Client: My target is a flavin reductase from Micromonospora. How does the starting antibody Fv sit on it?

Target: MTTHGPVMPIWSCGGCGLPWPCTTRKRELRAEYADAPVSLALYLGGYLVQATEDMPWTPAGVLHRRFLGWARR

Starting design: VH: QVQLVQSGAEVKKPGASVKVSCKASGYTFTSQVIHWVRQAPGQGLEWMGYIDPDDGGTSYHQNFKDRVTMTRDTSISTAYMELSRLRSDDTAVYYCARTRISKRTLTLEEIWGQGTTVTVSS VL: DIVMSQSPSSLSASVGDRVTITCKSSQSLEDSPYGYSPSAWYQQKPGKSPKLLIYWLSNRASGVPDRFSGSGSGTDFTLTISSLQPEDFATYYCQQSDDEYTFGQGTKLEIK

Backbone model:
Amino acid sequence: MTTHGPVMPIWSCGGCGLPWPCTTRKRELRAEYADAPVSLALYLGGYLVQATEDMPWTPAGVLHRRFLGWARR
Amino acid sequence: QVQLVQSGAEVKKPGASVKVSCKASGYTFTSQVIHWVRQAPGQGLEWMGYIDPDDGGTSYHQNFKDRVTMTRDTSISTAYMELSRLRSDDTAVYYCARTRISKRTLTLEEIWGQGTTVTVSS
Amino acid sequence: DIVMSQSPSSLSASVGDRVTITCKSSQSLEDSPYGYSPSAWYQQKPGKSPKLLIYWLSNRASGVPDRFSGSGSGTDFTLTISSLQPEDFATYYCQQSDDEYTFGQGTKLEIK
């Protein structure tokens, strides 16, 4: 279990205080899902759904880039 | 009582390295990251990065990435920051800090070390 | 990096005054209907470590008197001291946490 999970509804990383997903969490997820990009997208997509509920004033494109944009090949 | 106690002042020549220690007590050392922040004389605060003491993983600010190494020794609850190829503009007070976020109360707490003065002069 | 620009760089005021210090970020910080933003304010006295005053826009850290308040949105952030006390003589820094951590250059508050 990672110490770099999101703290809802603010979506800061509980481990480092930076916005989730943080640099460390992205590195962990790239390693864990190295051969499974679709599974990574589904994992992040589940969090994105919750984030859109917690941050309804943030444009959907901004949240999509934050949660999924770093993971595209 | 939660405490971060840092190593003593250092005087270095340009080109040398310095290693500052930060000893934690009063909490589970591996449960929280340690941030490193420096402050040049008469200047503001500059974030350098953090180490996660649980697995030793780091995140460095791009300005320090090529010269900084952060490590820890979990057996003595101590984090280290080493800065290499020192320049005169690396003269600063170097702080370690621990940030704790409580998910239950949605509160943030922060404890700072006392600071370590590093002077780089020819 | 997100640059945080503070003003004024220094300020003189009397005990009992209302003081405001402003900070402008180079890009809009994340906003929320809960009133959160990844902005913070620190106090630092000479020879001491920084002390967190305000986090997530307007939340006072433990032990911080209620005369300190934070507000703002988008790019503009304000620290207010509603009734200045002698112990408030210090330098104040804003900080953002939306993209790594960066701090403002500081505002030195001097008591007349």
């Amino acid at each position: 279990m990672t110490t770099h999970g999101p703290v809802m509804p603010i979506w800061s990383c509980g481990g480092c205080g930076l916005p989730w997903p943080c640099t460390t969490r992205k590195r962990e997820l790239r390693a864990e899902y190295a051969d499974a990009p679709v599974s990574l997208a589904l994992y992040l997509g589940g969090y994105l759904v919750q984030a859109t509920e917690d941050m309804p004033w943030t444009p959907a494109g901004v949240l999509h880039r934050r949660f999924l944009g770093w993971a595209r090949r | 009582q939660v405490q971060l106690v840092q190593s003593g002042a250092e005087v270095k020549k340009p080109g040398a390295s310095v290693k500052v220690s930060c000893k934690a007590s009063g909490y589970t050392f591996t449960s929280q990251v340690i941030h490193w922040v420096r402050q040049a004389p008469g200047q503001g605060l500059e974030w350098m990065g953090y180490i996660d003491p649980d697995d030793g993983g780091t995140s460095y600010h791009q300005n320090f990435k090529d010269r900084v190494t952060m490590t820890r020794d979990t057996s003595i609850s101590t984090a280290y920051m080493e800065l290499s190829r020192l320049r005169s503009d690396d003269t600063a007070v170097y702080y370690c800090a621990r940030t704790r976020i409580s998910k239950r109360t949605l509160t943030l707490e922060e404890i700072w070390g006392q600071g370590t003065t590093v002077t780089v002069s020819s | 990096d997100i640059v945080m620009s503070q003003s004024p760089s220094s300020l003189s005021a009397s005990v009992g005054d209302r003081v405001t210090i402003t900070c402008k970020s180079s890009q809009s910080l994340e906003d929320s209907p809960y009133g959160y933003s990844p902005s913070a304010w620190y106090q630092q006295k000479p020879g001491k470590s920084p002390k967190l005053l305000i986090y997530w826009l307007s939340n006072r850290a433990s032990g911080v008197p209620d005369r300190f308040s934070g507000s703002g949105s988008g790019t503009d952030f304000t620290l207010t001291i509603s009734s200045l006390q002698p112990e408030d003589f210090a330098t104040y820094y804003c900080q953002q946490s939306d993209d790594e951590y960066t701090f403002g250059q500081g505002t030195k508050l001097e008591i007349k």

Consultant: All structures and binding effects here are computed predictions, with no experimental measurements behind them. Numbering runs sequentially along each chain.

Heavy Val33, His35, Trp47 and Tyr50, with light Tyr101, gather around the target loop from Gly15 to Leu18. Heavy CDR3 rests on target Val7, while light CDR1 covers target Pro9, Ile10 and Met55 through Thr58. Each design is compared with the best so far, called the parent.

Client: What does light Pro33→Phe do?

Consultant: It ranks far worse. The proline lies against target Pro56 and Trp57, and with phenylalanine the antibody cannot be placed reliably. The larger ring may not fit, or the loop may need proline's rigidity.

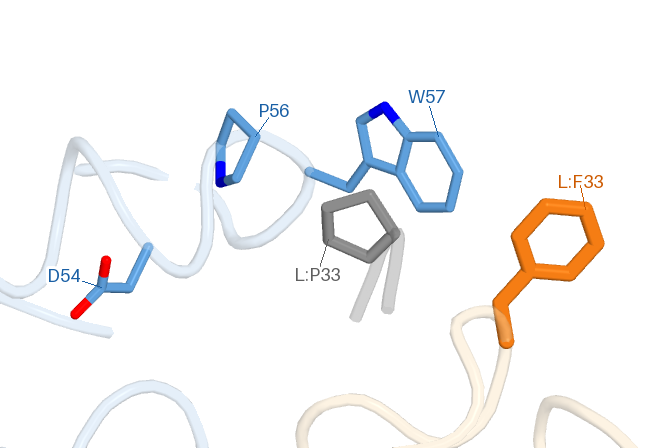
Light Pro33→Phe overlaid on the parent's pose, with the old side chain gray, the new orange, and target Asp54, Pro56 and Trp57 blue. These views use one predicted model apiece and draw its polar contacts as dashes; the discussion ignores those that don't recur across predictions.

Client: And heavy Gly57→Gln with light Ser32→Ala and Tyr36→Trp?

Consultant: Together they are predicted to be strongly deleterious. In the parent, heavy Gly57 grazes target Arg27, light Ser32 grazes target Asp54 and Trp57, and light Tyr36 covers target Pro9 and Ile10. The new pose is uncertain, and no single change can be blamed.

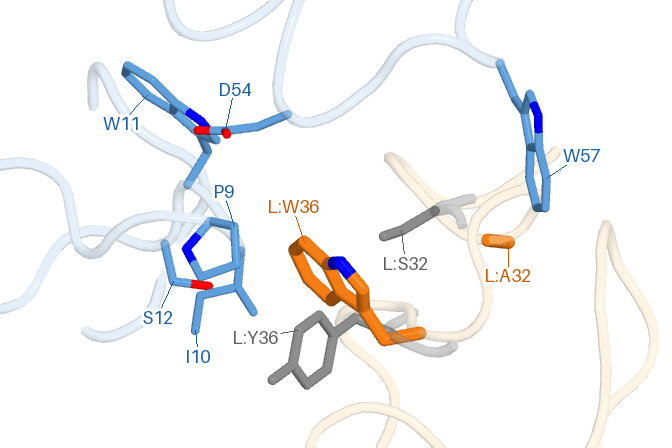
Light Tyr36→Trp and Ser32→Ala on the parent's pose, near target Pro9, Ile10, Asp54 and Trp57.

Client: How about light Tyr34→Leu?

Consultant: That ranks much worse. Tyrosine rests on target Pro9, and the leucine design has no dependable pose. Aromatic rings stack well on proline, which may be what leucine lacks.

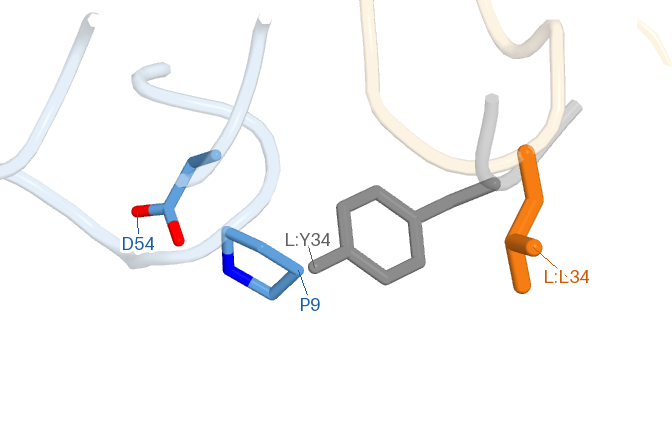
Light Tyr34→Leu on the parent's pose, beside target Pro9 and Asp54.

Client: Light Tyr36→Ser?

Consultant: The prediction is strongly deleterious, with no trustworthy placement. Serine is probably too small and polar to replace tyrosine over the nonpolar target Pro9 and Ile10.

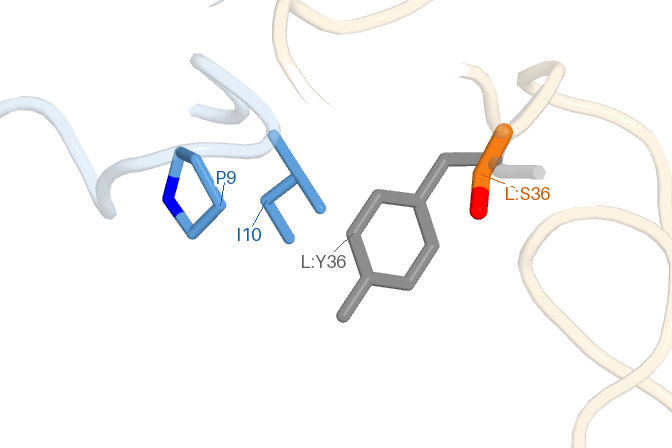
Light Tyr36→Ser on the parent's pose, with target Pro9 and Ile10.

Client: What happens with light Ser97→Ile?

Consultant: It ranks far worse. This CDR3 serine just brushes target Gly17, Leu18 and Pro19. A branched side chain might crowd that loop, but the new pose is too uncertain to tell.

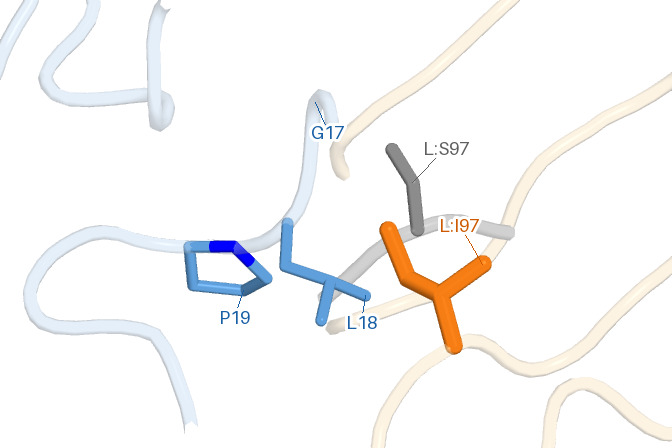
Light Ser97→Ile near target Gly17, Leu18 and Pro19.

Client: And light Glu100→Leu?

Consultant: This is also predicted to be strongly deleterious. The glutamate hardly reaches target Leu18, and the new design has no reliable pose, so contacts do not explain the drop.

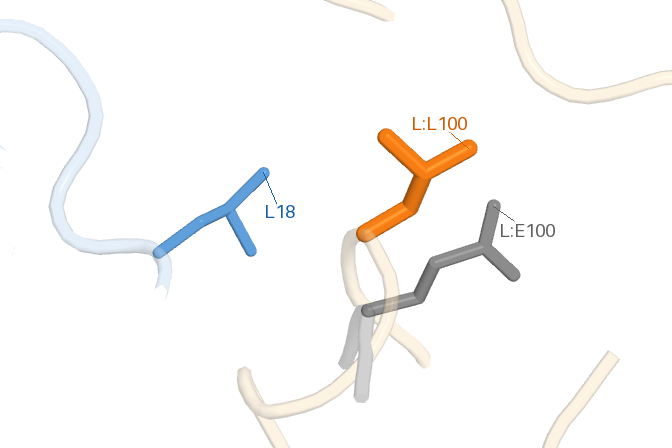
Light Glu100→Leu beside target Leu18.

Client: What about heavy Thr99→Val?

Consultant: It ranks better and becomes the parent. This CDR3 threonine has no lasting target contact, whereas valine just reaches target Gly15. Replacing a hydroxyl with a methyl may improve local packing, though so faint a contact explains little.

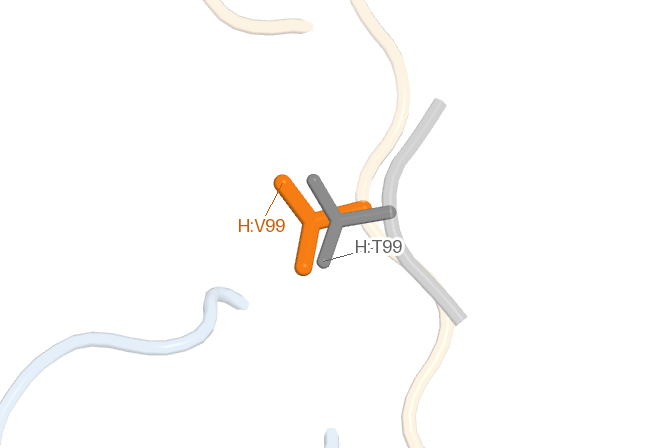
Heavy Thr99→Val, with no target residue near enough to draw.

Client: Light Tyr101→Trp?

Consultant: That design ranks worse. Tyrosine hydrogen-bonds to the backbone of target Cys16 and lies against Leu18; tryptophan loses the bond and only skims Leu18. Heavy Trp47 also loses its packing with target Leu18, as does light Glu30 with target Met55 and Thr58, suggesting that the bulkier ring disturbs the wider fit.

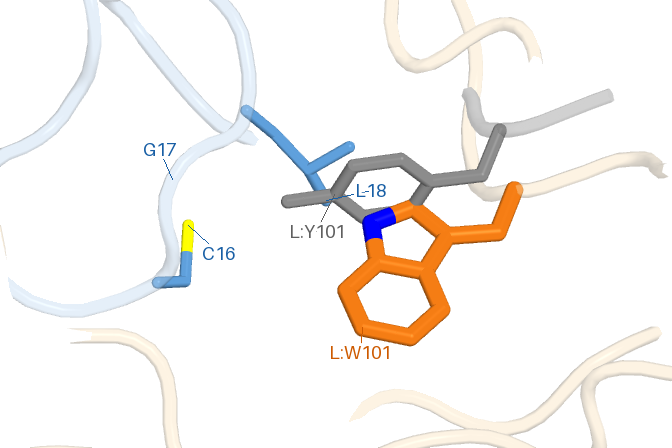
Light Tyr101→Trp with target Cys16, Gly17 and Leu18.

Client: How does heavy Asp54→Lys fare?

Consultant: It is predicted to be beneficial and is carried forward. The CDR2 aspartate makes no consistent contact, while lysine hydrogen-bonds to the backbone of target Met1. Heavy Tyr50 trades packing on target Leu18 for His4 and loses its bond to the Thr24 backbone, and light Glu30 loses packing against target Thr58. Lysine's long reach and hydrogen-bond donor may outweigh those losses.

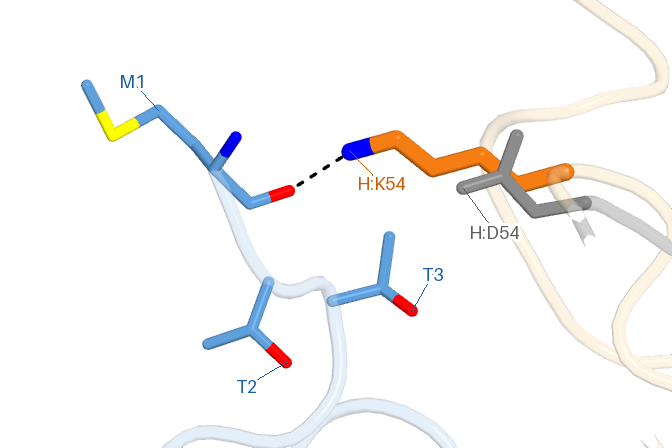
Heavy Asp54→Lys near target Met1, Thr2 and Thr3.

Client: And heavy Val33→Ala with light Glu30→Leu and Asp31→Asn?

Consultant: The combination ranks better, so all three join the parent. Heavy Val33 leans on target Gly15 and Cys16; alanine keeps Cys16 and forms a backbone-to-backbone hydrogen bond with Gly15, perhaps because it permits a closer approach. Light Leu30 gives up glutamate's bond to target Thr58 but stays on Met55, a suitably nonpolar partner. Light Asn31 rests on target Trp57 as aspartate does.

Elsewhere, heavy Tyr50 recovers target Leu18 and the Thr24 backbone bond, heavy Asp52 replaces it against target His4, and heavy Ile101 leaves target Gly14. The gain cannot be assigned to any one change.

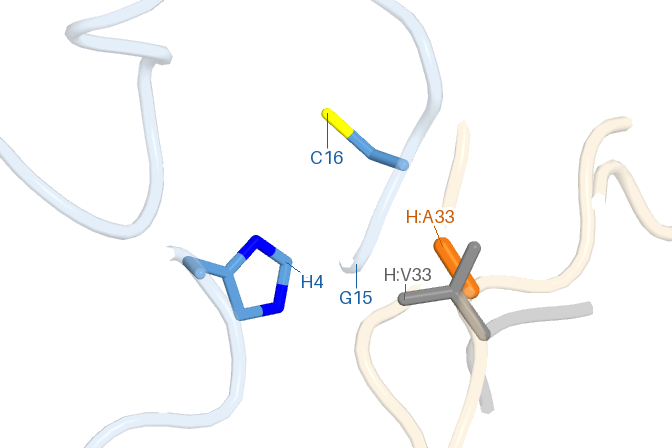
Heavy Val33→Ala with target His4, Gly15 and Cys16.

Client: What does heavy Gly57→Thr do?

Consultant: It is predicted to be neutral, so glycine stays. Where glycine grazes target Arg27, threonine hydrogen-bonds to it and nestles against both Arg27 and Thr24. Added contacts need not improve a design.

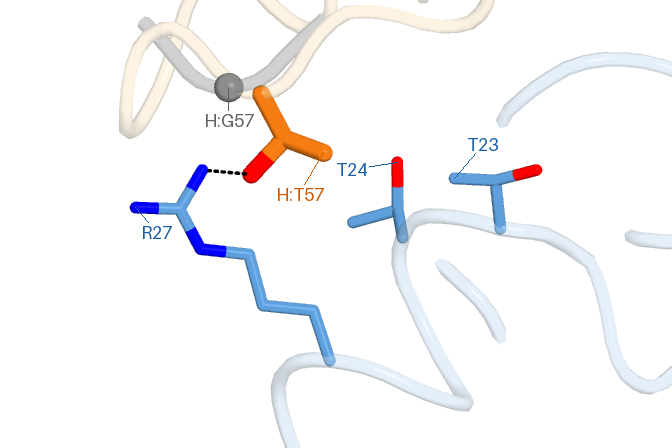
Heavy Gly57→Thr beside target Thr23, Thr24 and Arg27.

Client: What about light Leu30→Glu, Tyr36→Ser and Tyr101→Trp together?

Consultant: They rank far worse. Light residue 30 leaves target Met55, residue 36 leaves target Pro9 and Ile10, and residue 101 now only brushes target Leu18. The pose shifts, and light Asn31 and Pro33 lose the target's Pro56–Trp57 patch. The serine and tryptophan changes each rank worse alone, so both plausibly contribute.

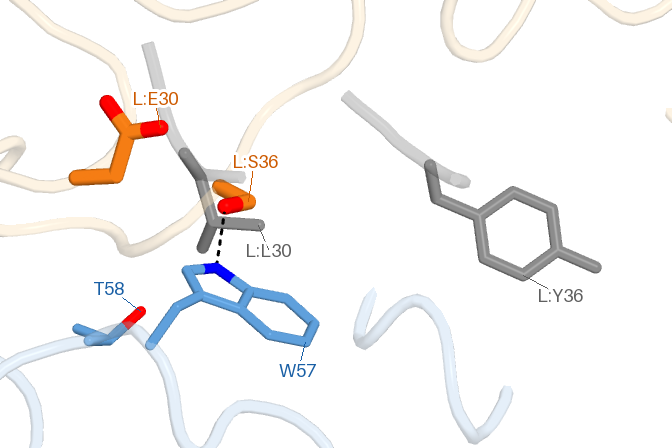
Light Leu30→Glu and Tyr36→Ser, with the parent overlaid on the new pose and target Trp57 and Thr58 drawn.

Client: Heavy Ala33→Asn?

Consultant: The predicted effect is strongly deleterious. Asparagine keeps the backbone bond to target Gly15 and adds a bond to His4, but packs against Gly15 instead of Cys16. Heavy Asp52 loses its packing with target His4, and heavy Ser59 its bond to target Thr23. A larger, polar group here seems to unsettle the surrounding interface.

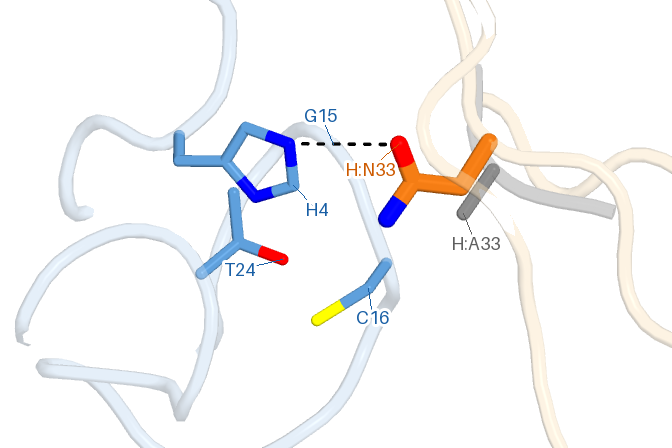
Heavy Ala33→Asn among target His4, Gly15, Cys16 and Thr24.

Client: And heavy Thr58→Ile?

Consultant: It ranks about level with the parent and is not kept. A backbone hydrogen bond to target Arg27 gives way to glancing contacts with Thr23 and Arg27, so that bond appears dispensable.

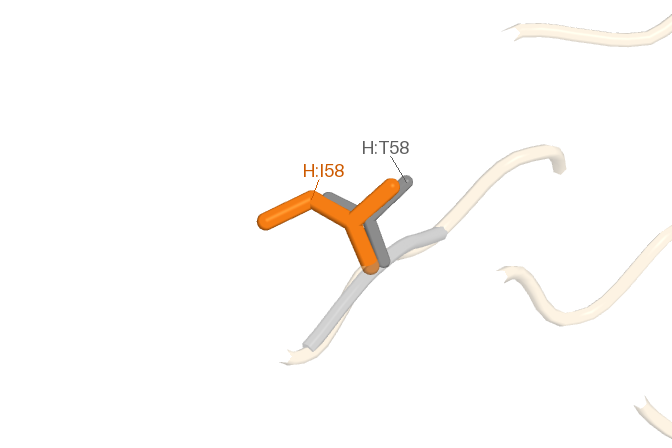
Heavy Thr58→Ile, with no target residue close enough to show.

Client: How about light Tyr36→Leu?

Consultant: The prediction is neutral, and tyrosine stays. Both residues cover target Pro9 and Ile10. Given serine's result, nonpolar bulk probably matters more here than the ring or its hydroxyl.

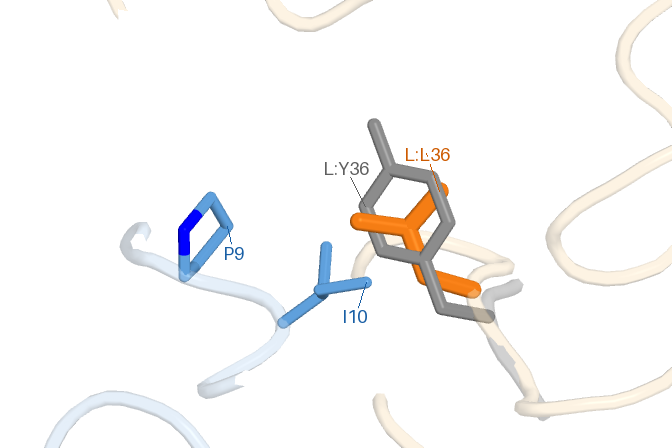
Light Tyr36→Leu with target Pro9 and Ile10.

Client: Heavy Gln32→Asn?

Consultant: It ranks about the same, leaving the parent unchanged. Either amide only skims target Gly14 and Gly15, so the shorter one presumably has little to lose.

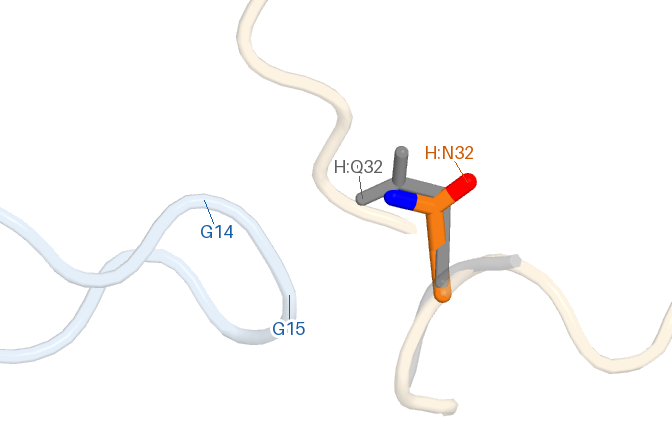
Heavy Gln32→Asn near target Gly14 and Gly15.

Client: Which design is best overall?

Consultant: The one carrying heavy Val33→Ala, Asp54→Lys and Thr99→Val with light Glu30→Leu and Asp31→Asn. It ranks far better than the start, and its interface is predicted with confidence.

Final design: VH: QVQLVQSGAEVKKPGASVKVSCKASGYTFTSQAIHWVRQAPGQGLEWMGYIDPKDGGTSYHQNFKDRVTMTRDTSISTAYMELSRLRSDDTAVYYCARVRISKRTLTLEEIWGQGTTVTVSS VL: DIVMSQSPSSLSASVGDRVTITCKSSQSLLNSPYGYSPSAWYQQKPGKSPKLLIYWLSNRASGVPDRFSGSGSGTDFTLTISSLQPEDFATYYCQQSDDEYTFGQGTKLEIK

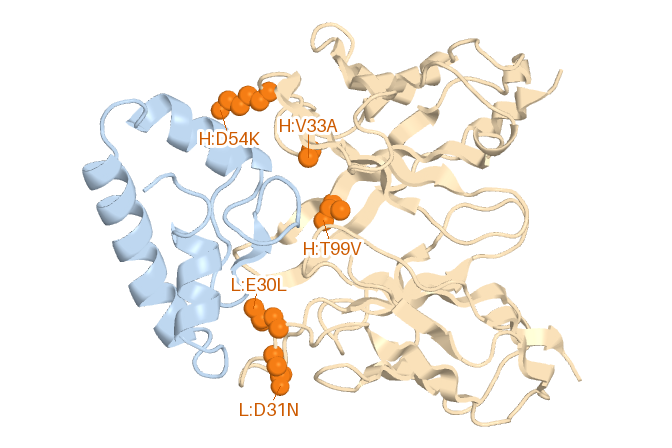
The final complex, with the target pale blue, the binder pale orange, and side chains that differ from the start as orange spheres.

Client: So what does this target want from a binder?

Consultant: The predictions favor a close fit around the target's Gly15 to Leu18 loop, with heavy His35 bonding to its backbone and heavy Trp47, heavy Tyr50 and light Tyr101 against Leu18. They prefer valine at heavy 99, lysine at heavy 54, and a small nonpolar residue at heavy 33, though alanine's benefit appears only in combination.

In light CDR1, they favor proline at 33 against target Pro56 and Trp57, tyrosine at 34 against target Pro9, and tyrosine or leucine at 36 over target Pro9 and Ile10. Light Leu30 and Asn31 are supported only alongside heavy Ala33.

They argue against asparagine at heavy 33 and, on the light chain, phenylalanine at 33, leucine at 34 or 100, serine at 36, isoleucine at 97 and tryptophan at 101.